# Shaping a nanobody against the putative HNH nuclease YajD

The target is the putative HNH nuclease YajD from Alphaproteobacteria.

Target sequence: MRKLCAAPGCEDVAAPGKARCPDHQDDQDRRRAARKAAAQATPHAAAARALYADPRWTAAARRFLERHPLCVDCGELGVVEPATDVDHVVPHKGDRQLFWDRSNWQPLCHRCHSRKTAREVWHAHRG

Starting nanobody, numbered sequentially rather than by an antibody scheme: EVQLVESGGGVVQPGGSLRLSCVASRITVREKSMAWYRQTPGNQRDWLATILTNGKLGYADSVKGRFTVSRDNAKNTVYLQMNSLRPEDTALYYCRDIHSIYWGQGTLVTVSS

Predicted starting complex, target first:
């Protein structure tokens, strides 16, 4: 038995544990890496890095999580998970006002925050 | 305990419009940042729109220009006006106070020809 590459028109065998043959998987990985690098090079990303570099951020986030200790995204499934990350609900895109607006902060566990961040990058660069 | 009741969902043709309502109890929506989400089976909820306590609005790129969030403080209600609906907008729609772990039952929107 063999698993064929998912790429349209390709008849090569998919790489172990992958949906595509090595060539098409490498091409997809390169395209994804290029999209991520382009996103990280934007003026929004540079402005965001500057905001997170503010030495007050870690302390403010920790204080917020002390007051909001539970992940808000996990709660519907009956799962109670500690919040470890402060998420900006409206993506700040480097905007200082949105970044520091506590009404725009929500408490998430790392898993939920990572999922939301990945979706935001995807939406920003689809096209 | 906080209760949120979403309503206004239904079946609509592509290009159509719907207005969703979210009536809150035991919180004052004016004092909260309220957000709309949607969910399709087997996926996590996607953020769509937020109205912050200061009235500033934020939208996901997938709905910007088509959806508008608003609130009516007198009715303790948040609205989502959805225009130019597409089949991919078919989902269960929820509202939430972004600081709360409580979710309502949602309201179903089906966009099909």
């Amino acid at each position: 038995m063999r698993k064929l590459c998912a790429a349209p028109g390709c008849e090569d065998v998919a790489a172990p544990g992958k949906a595509r043959c090595p060539d098409h998987q490498d091409d997809q990985d390169r395209r994804r890496a290029a999209r991520k690098a382009a996103a990280q090079a934007t003026p929004h990303a540079a402005a965001a890095r500057a905001l997170y570099a503010d030495p007050r951020w870690t302390a403010a986030a920790r204080r917020f999580l002390e007051r909001h200790p539970l992940c808000v995204d996990c709660g519907e499934l009956g799962v109670v998970e500690p919040a470890t990350d402060v998420d900006h609900v409206v993506p700040h895109k480097g905007d200082r006002q949105l970044f520091w607006d506590r009404s725009n902060w929500q408490p998430l566990c790392h898993r939920c925050h990572s999922r939301k961040t990945a979706r935001e990058v995807w939406h920003a660069h689809r096209g | 305990e906080v209760q949120l009741v979403e309503s206004g969902g239904g079946v609509v043709q592509p290009g159509g419009s719907l207005r969703l309502s979210c009536v809150a109890s035991r919180i004052t929506v004016r004092e909260k940042s309220m957000a709309w989400y949607r969910q399709t089976p087997g996926n996590q909820r996607d953020w769509l729109a937020t109205i912050l306590t200061n009235g500033k609005l934020g939208y996901a790129d997938s709905v910007k220009g088509r959806f508008t969030v608003s609130r009516d403080n007198a009715k303790n209600t948040v609205y989502l006006q959805m225009n130019s609906l597409r089949p991919e907008d078919t989902a269960l729609y929820y509202c939430r106070d972004i600081h709360s772990i409580y979710w309502g039952q949602g309201t179903l929107v089906t966009v099909s020809s």

Every structure and binding effect here is a computer model's judgment of the interface, with nothing measured.

## 1. Positions 53, 58 and 100

Q: Binder T53 rests on target S103, while G58 and S100 graze target V90 and V72, respectively. Changing T to E at position 53, G to I at position 58 and S to V at position 100 would impair recognition. True?

A: True, predicted recognition suffers badly, and the starting design remains the incumbent. No reliable pose emerges to show which replacement is responsible.

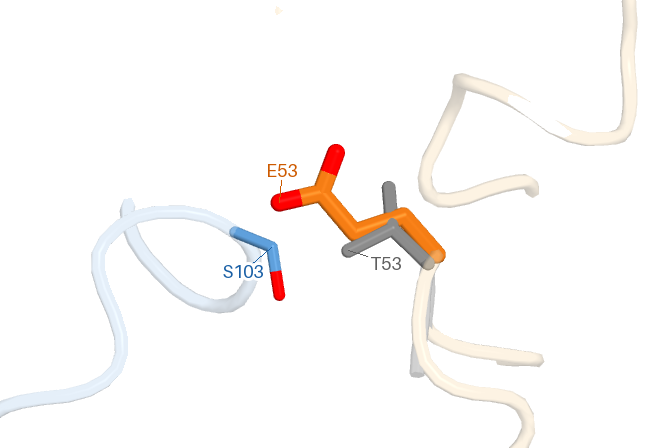
T to E at position 53 near target S103, overlaid on the earlier pose, with the old side chain gray, the new orange and the target blue. These views use one predicted model apiece and draw its polar contacts as dashes; a bond that most other predictions lack is treated as absent in the text.

## 2. Position 52

Q: Binder L52, in CDR2, lies against target N104. Judge L to Q at position 52: does binding drop?

A: Yes, predicted binding drops sharply, and the model cannot place the binder with confidence. This spot probably prefers a nonpolar side chain to an amide.

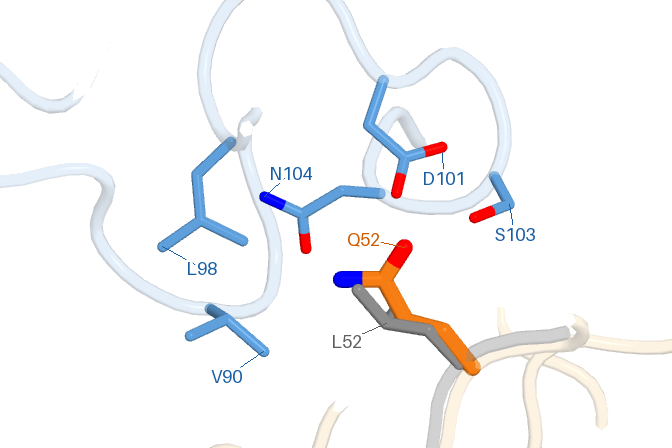
L to Q at position 52, overlaid on the earlier pose near target V90 and N104.

## 3. Position 96

Q: Binder R96, in CDR3, leans on target V72 and hydrogen-bonds to target Q106. Does R to S at position 96 weaken binding?

A: Yes, greatly, in the prediction, leaving no convincing pose. Serine is probably too short to cover target V72.

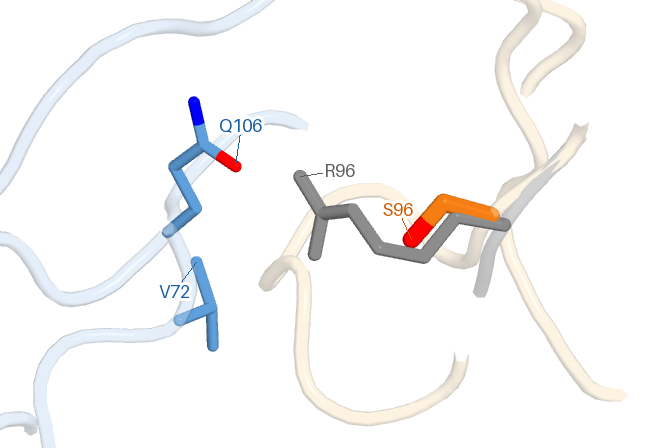
R to S at position 96, overlaid on the earlier pose near target V72 and Q106.

## 4. Position 52

Q: The incumbent's L52 still meets target N104. Does L to E at position 52 help or harm binding?

A: It harms predicted binding severely, and no dependable complex forms. Partly burying a charge in place of leucine is likely costly.

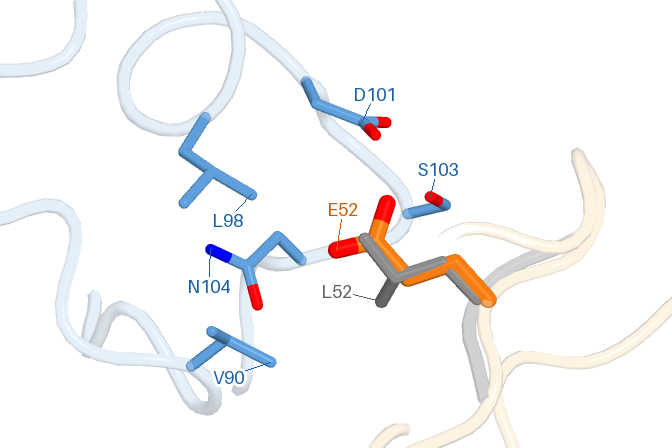
L to E at position 52, overlaid on the earlier pose near target D101 and N104.

## 5. Positions 33, 50 and 98

Q: Binder S33 hydrogen-bonds to the target's S103 backbone, T50 touches target V90, and I98 contacts target V89 and N104. Which way does binding move with S to L at position 33, T to L at position 50 and I to Y at position 98?

A: Steeply downward, as computed, without a trustworthy pose. Three larger side chains may overcrowd the interface, though their effects cannot be separated here.

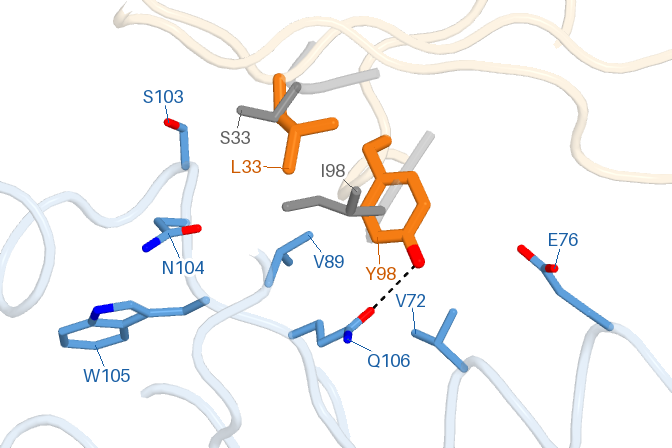
I to Y at position 98 and S to L at position 33, with target V89, S103 and N104.

## 6. Positions 98, 99 and 101

Q: Binder I98 contacts target V89 and N104; H99 meets target F64, H68 and the W105 backbone; I101 covers target L70 and V72. Do I to V at position 98, H to Q at position 99 and I to P at position 101 make the binder stickier?

A: Yes, it is predicted to be stickier and becomes the incumbent. Binder V98 keeps target V89, and P101 keeps target V72. Binder Q99 rests on target F64 and hydrogen-bonds to the target's R102 and W105 backbones, while binder S33 gains a bond to target S103. The added hydrogen bonding may outweigh the lost packing, but no replacement earns the credit alone.

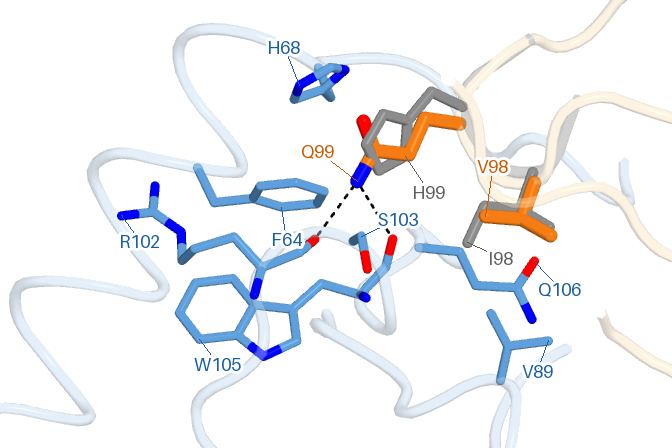
H to Q at position 99 and I to V at position 98, with target F64, V89, R102 and W105.

## 7. Position 50

Q: Binder T50, in CDR2, now sits against target V89 and V90. Changing T to A at position 50 would impair recognition. True?

A: True, modelled recognition declines. Alanine only brushes the two valines, suggesting that threonine's extra bulk fills useful space.

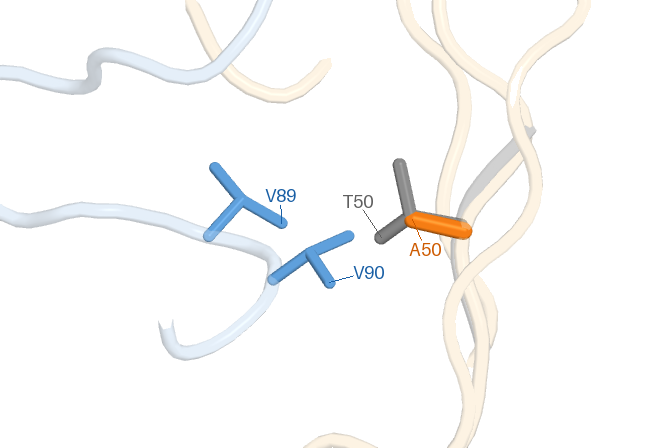
T to A at position 50, with target V89 and V90.

## 8. Position 96

Q: Binder R96 touches target V72, forms a salt bridge with target D73 and hydrogen-bonds to target Q106. Judge R to H at position 96: does binding drop?

A: No, predicted binding climbs, making this the incumbent. Histidine gives up both polar links but keeps target V72, and the binder's framework R45 picks up a salt bridge to target D73. Given serine's result, enough bulk to cover the valine seems more important here than positive charge.

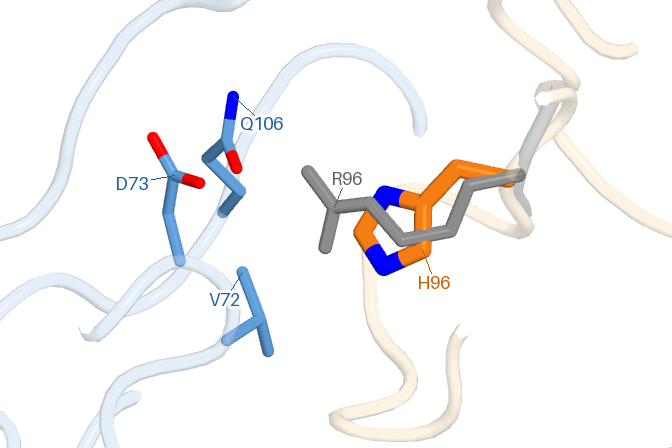
R to H at position 96, with target V72, D73 and Q106.

## 9. Position 99

Q: Binder Q99 lies on target F64 and bonds to the target's R102 and W105 backbones. Does Q to E at position 99 weaken binding?

A: Yes, computed binding is far weaker, with no credible pose. Glutamate has a similar shape but is charged and lacks the amide's hydrogen-bond donor, which the target's backbone carbonyls probably need.

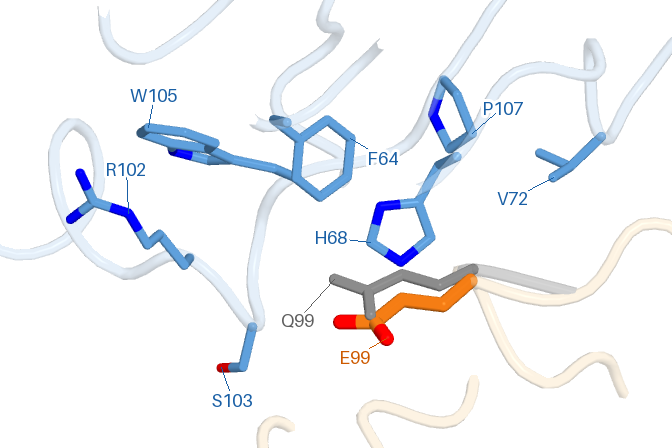
Q to E at position 99, overlaid on the earlier pose near target F64, R102 and W105.

## 10. Positions 52, 56 and 100

Q: Binder L52 touches target N104, K56 touches target L98, and S100 skims target V72. Do L to M at position 52, K to R at position 56 and S to Y at position 100 help or harm?

A: Together they harm predicted binding. Binder M52 adds contact with target L98, R56 gains a salt bridge to target D95, and D61 gains one to target K93; Y100 still only skims target V72. Meanwhile, binder T50 loses target V89, and T53 loses its hydrogen bond to target S103. Those losses may outweigh the gains.

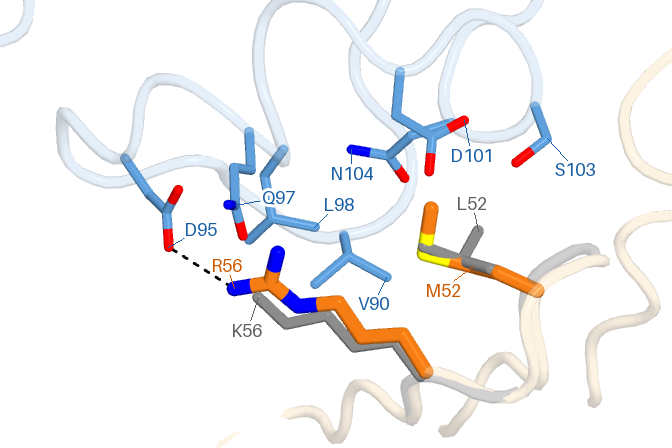
L to M at position 52 and K to R at position 56, with target D95, L98 and N104.

## 11. Positions 30, 52 and 98

Q: Binder R30 has no lasting target contact, L52 meets target N104, and V98 meets target V89. Which way does binding move with R to S at position 30, L to F at position 52 and V to I at position 98?

A: Far downward, by prediction, and the binder's placement becomes uncertain. Phenylalanine may be too bulky, but this design does not isolate it.

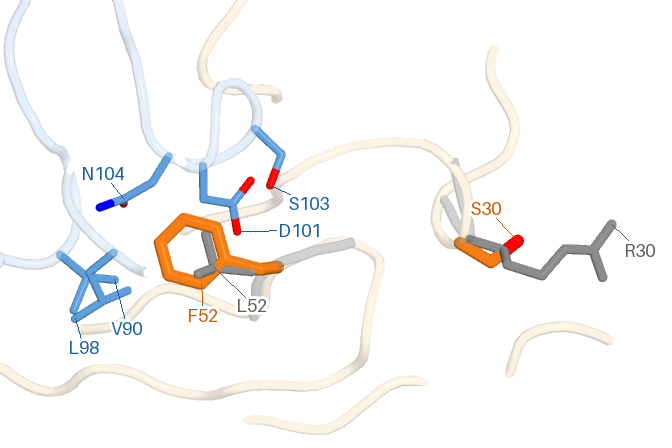
L to F at position 52 and R to S at position 30, overlaid on the earlier pose with target V90 and N104.

## 12. Position 50

Q: Binder T50 nestles against target V89 and V90. Does T to L at position 50 make the binder stickier?

A: No, it is expected to be much less sticky, and no reliable pose appears. With alanine apparently too small and leucine too large, the space seems closely matched to threonine.

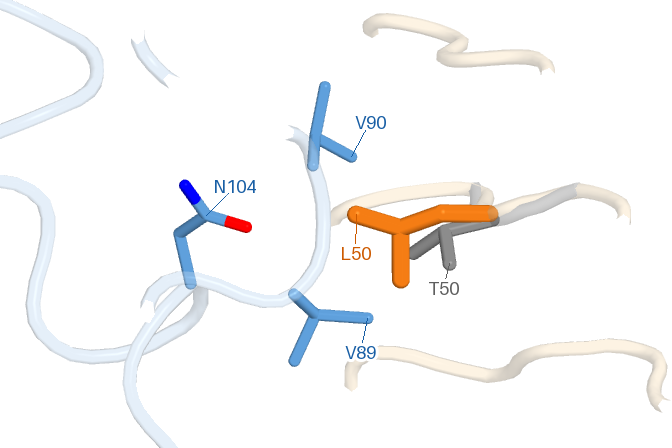
T to L at position 50, overlaid on the earlier pose near target V89 and V90.

## 13. Position 101

Q: In the incumbent, P101 only grazes target C71 and V72. Changing P to I at position 101 would impair recognition. True?

A: Not true; predicted recognition improves, and this design becomes the incumbent. The restored isoleucine covers target L70 and V72, a nonpolar patch that likely suits its longer reach. A successful combination, like design 6, can thus contain a replacement worth undoing.

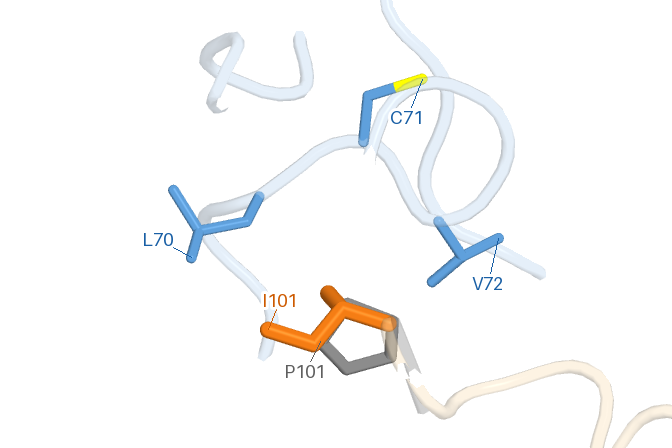
P to I at position 101, with target L70, C71 and V72.

## 14. Position 54

Q: Binder N54, in CDR2, hardly reaches target D101. Judge N to W at position 54: does binding drop?

A: Yes, modelled binding drops steeply. The pose shifts, and tryptophan finds no steady partner. Binder S33 and T53 lose hydrogen bonds to target S103, and L52 loses contact with target V90. The large ring may keep the loop from seating.

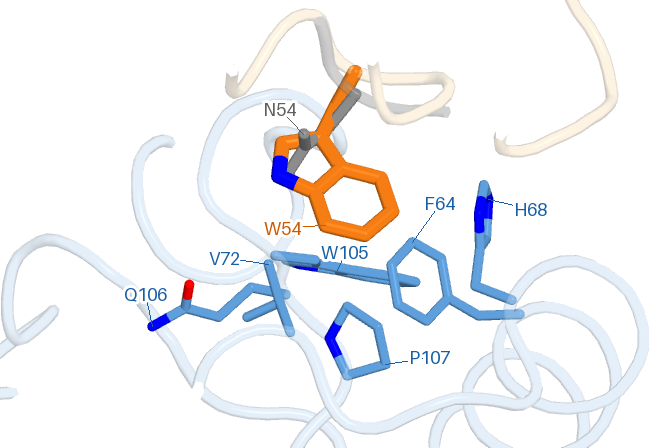
N to W at position 54, with the old binder overlaid on the new pose and target F64, H68 and W105 drawn.

## 15. Position 56

Q: Binder K56, in CDR2, lies along target L98. Does K to M at position 56 weaken binding?

A: No, predicted binding looks about the same, so the incumbent keeps lysine. Methionine also rests on target L98, suggesting that this contact needs a long side chain more than a charge.

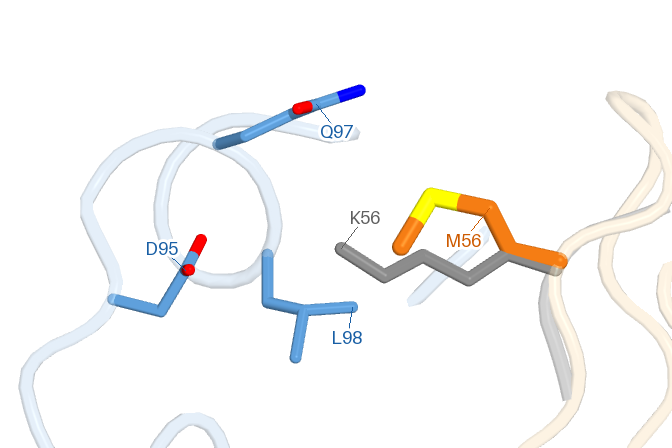
K to M at position 56, with target D95, Q97 and L98.

## 16. Position 58

Q: Binder G58, in CDR2, lightly touches target V90. Does G to D at position 58 help or harm?

A: It harms computed binding greatly, leaving no convincing pose. Aspartate probably brings unwelcome bulk and charge beside the nonpolar valine.

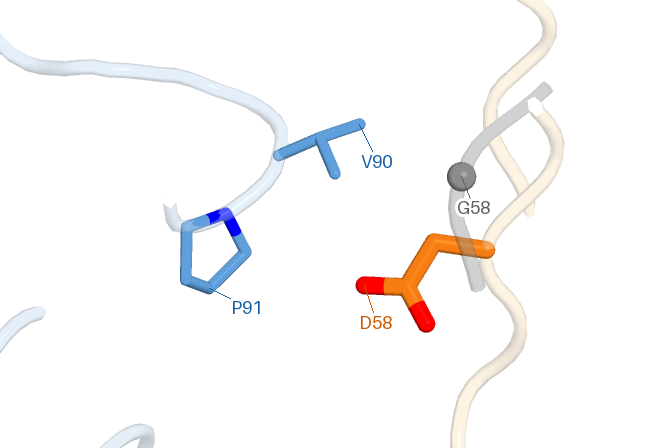
G to D at position 58, with target V90 and P91.

## What the predictions favor

The best design is design 13, which carries R to H at position 96, I to V at position 98 and H to Q at position 99. Its predicted binding is far better than the starting design's, with moderate confidence in the interface.

Final sequence: EVQLVESGGGVVQPGGSLRLSCVASRITVREKSMAWYRQTPGNQRDWLATILTNGKLGYADSVKGRFTVSRDNAKNTVYLQMNSLRPEDTALYYCHDVQSIYWGQGTLVTVSS

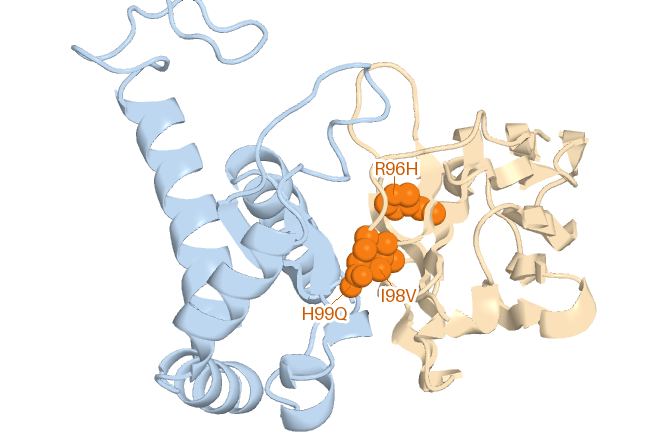
The final complex, with the target pale blue, the binder pale orange and side chains that differ from the start as orange spheres.

The predictions favor close coverage of two nonpolar target patches. At target L70 and V72, they prefer isoleucine at binder position 101 and histidine at 96. Target V89, V90 and P91 are covered by binder W47, T50, L52 and V98, with threonine's size preferred at 50 and a nonpolar leucine at 52.

Around these patches, the favored design uses neutral hydrogen-bonding groups: binder S33 and T53 for target S103, and binder Q99 for the target's R102 and W105 backbones. Its salt bridges come from the framework, where R45 pairs with target D73 and E76, and D46 with target R119.

Binder position 56 accepts lysine or methionine. The predictions advise against acids at 52, 58 or 99, glutamine at 52, serine at 96, tryptophan at 54, and either shrinking or enlarging the side chain at 50.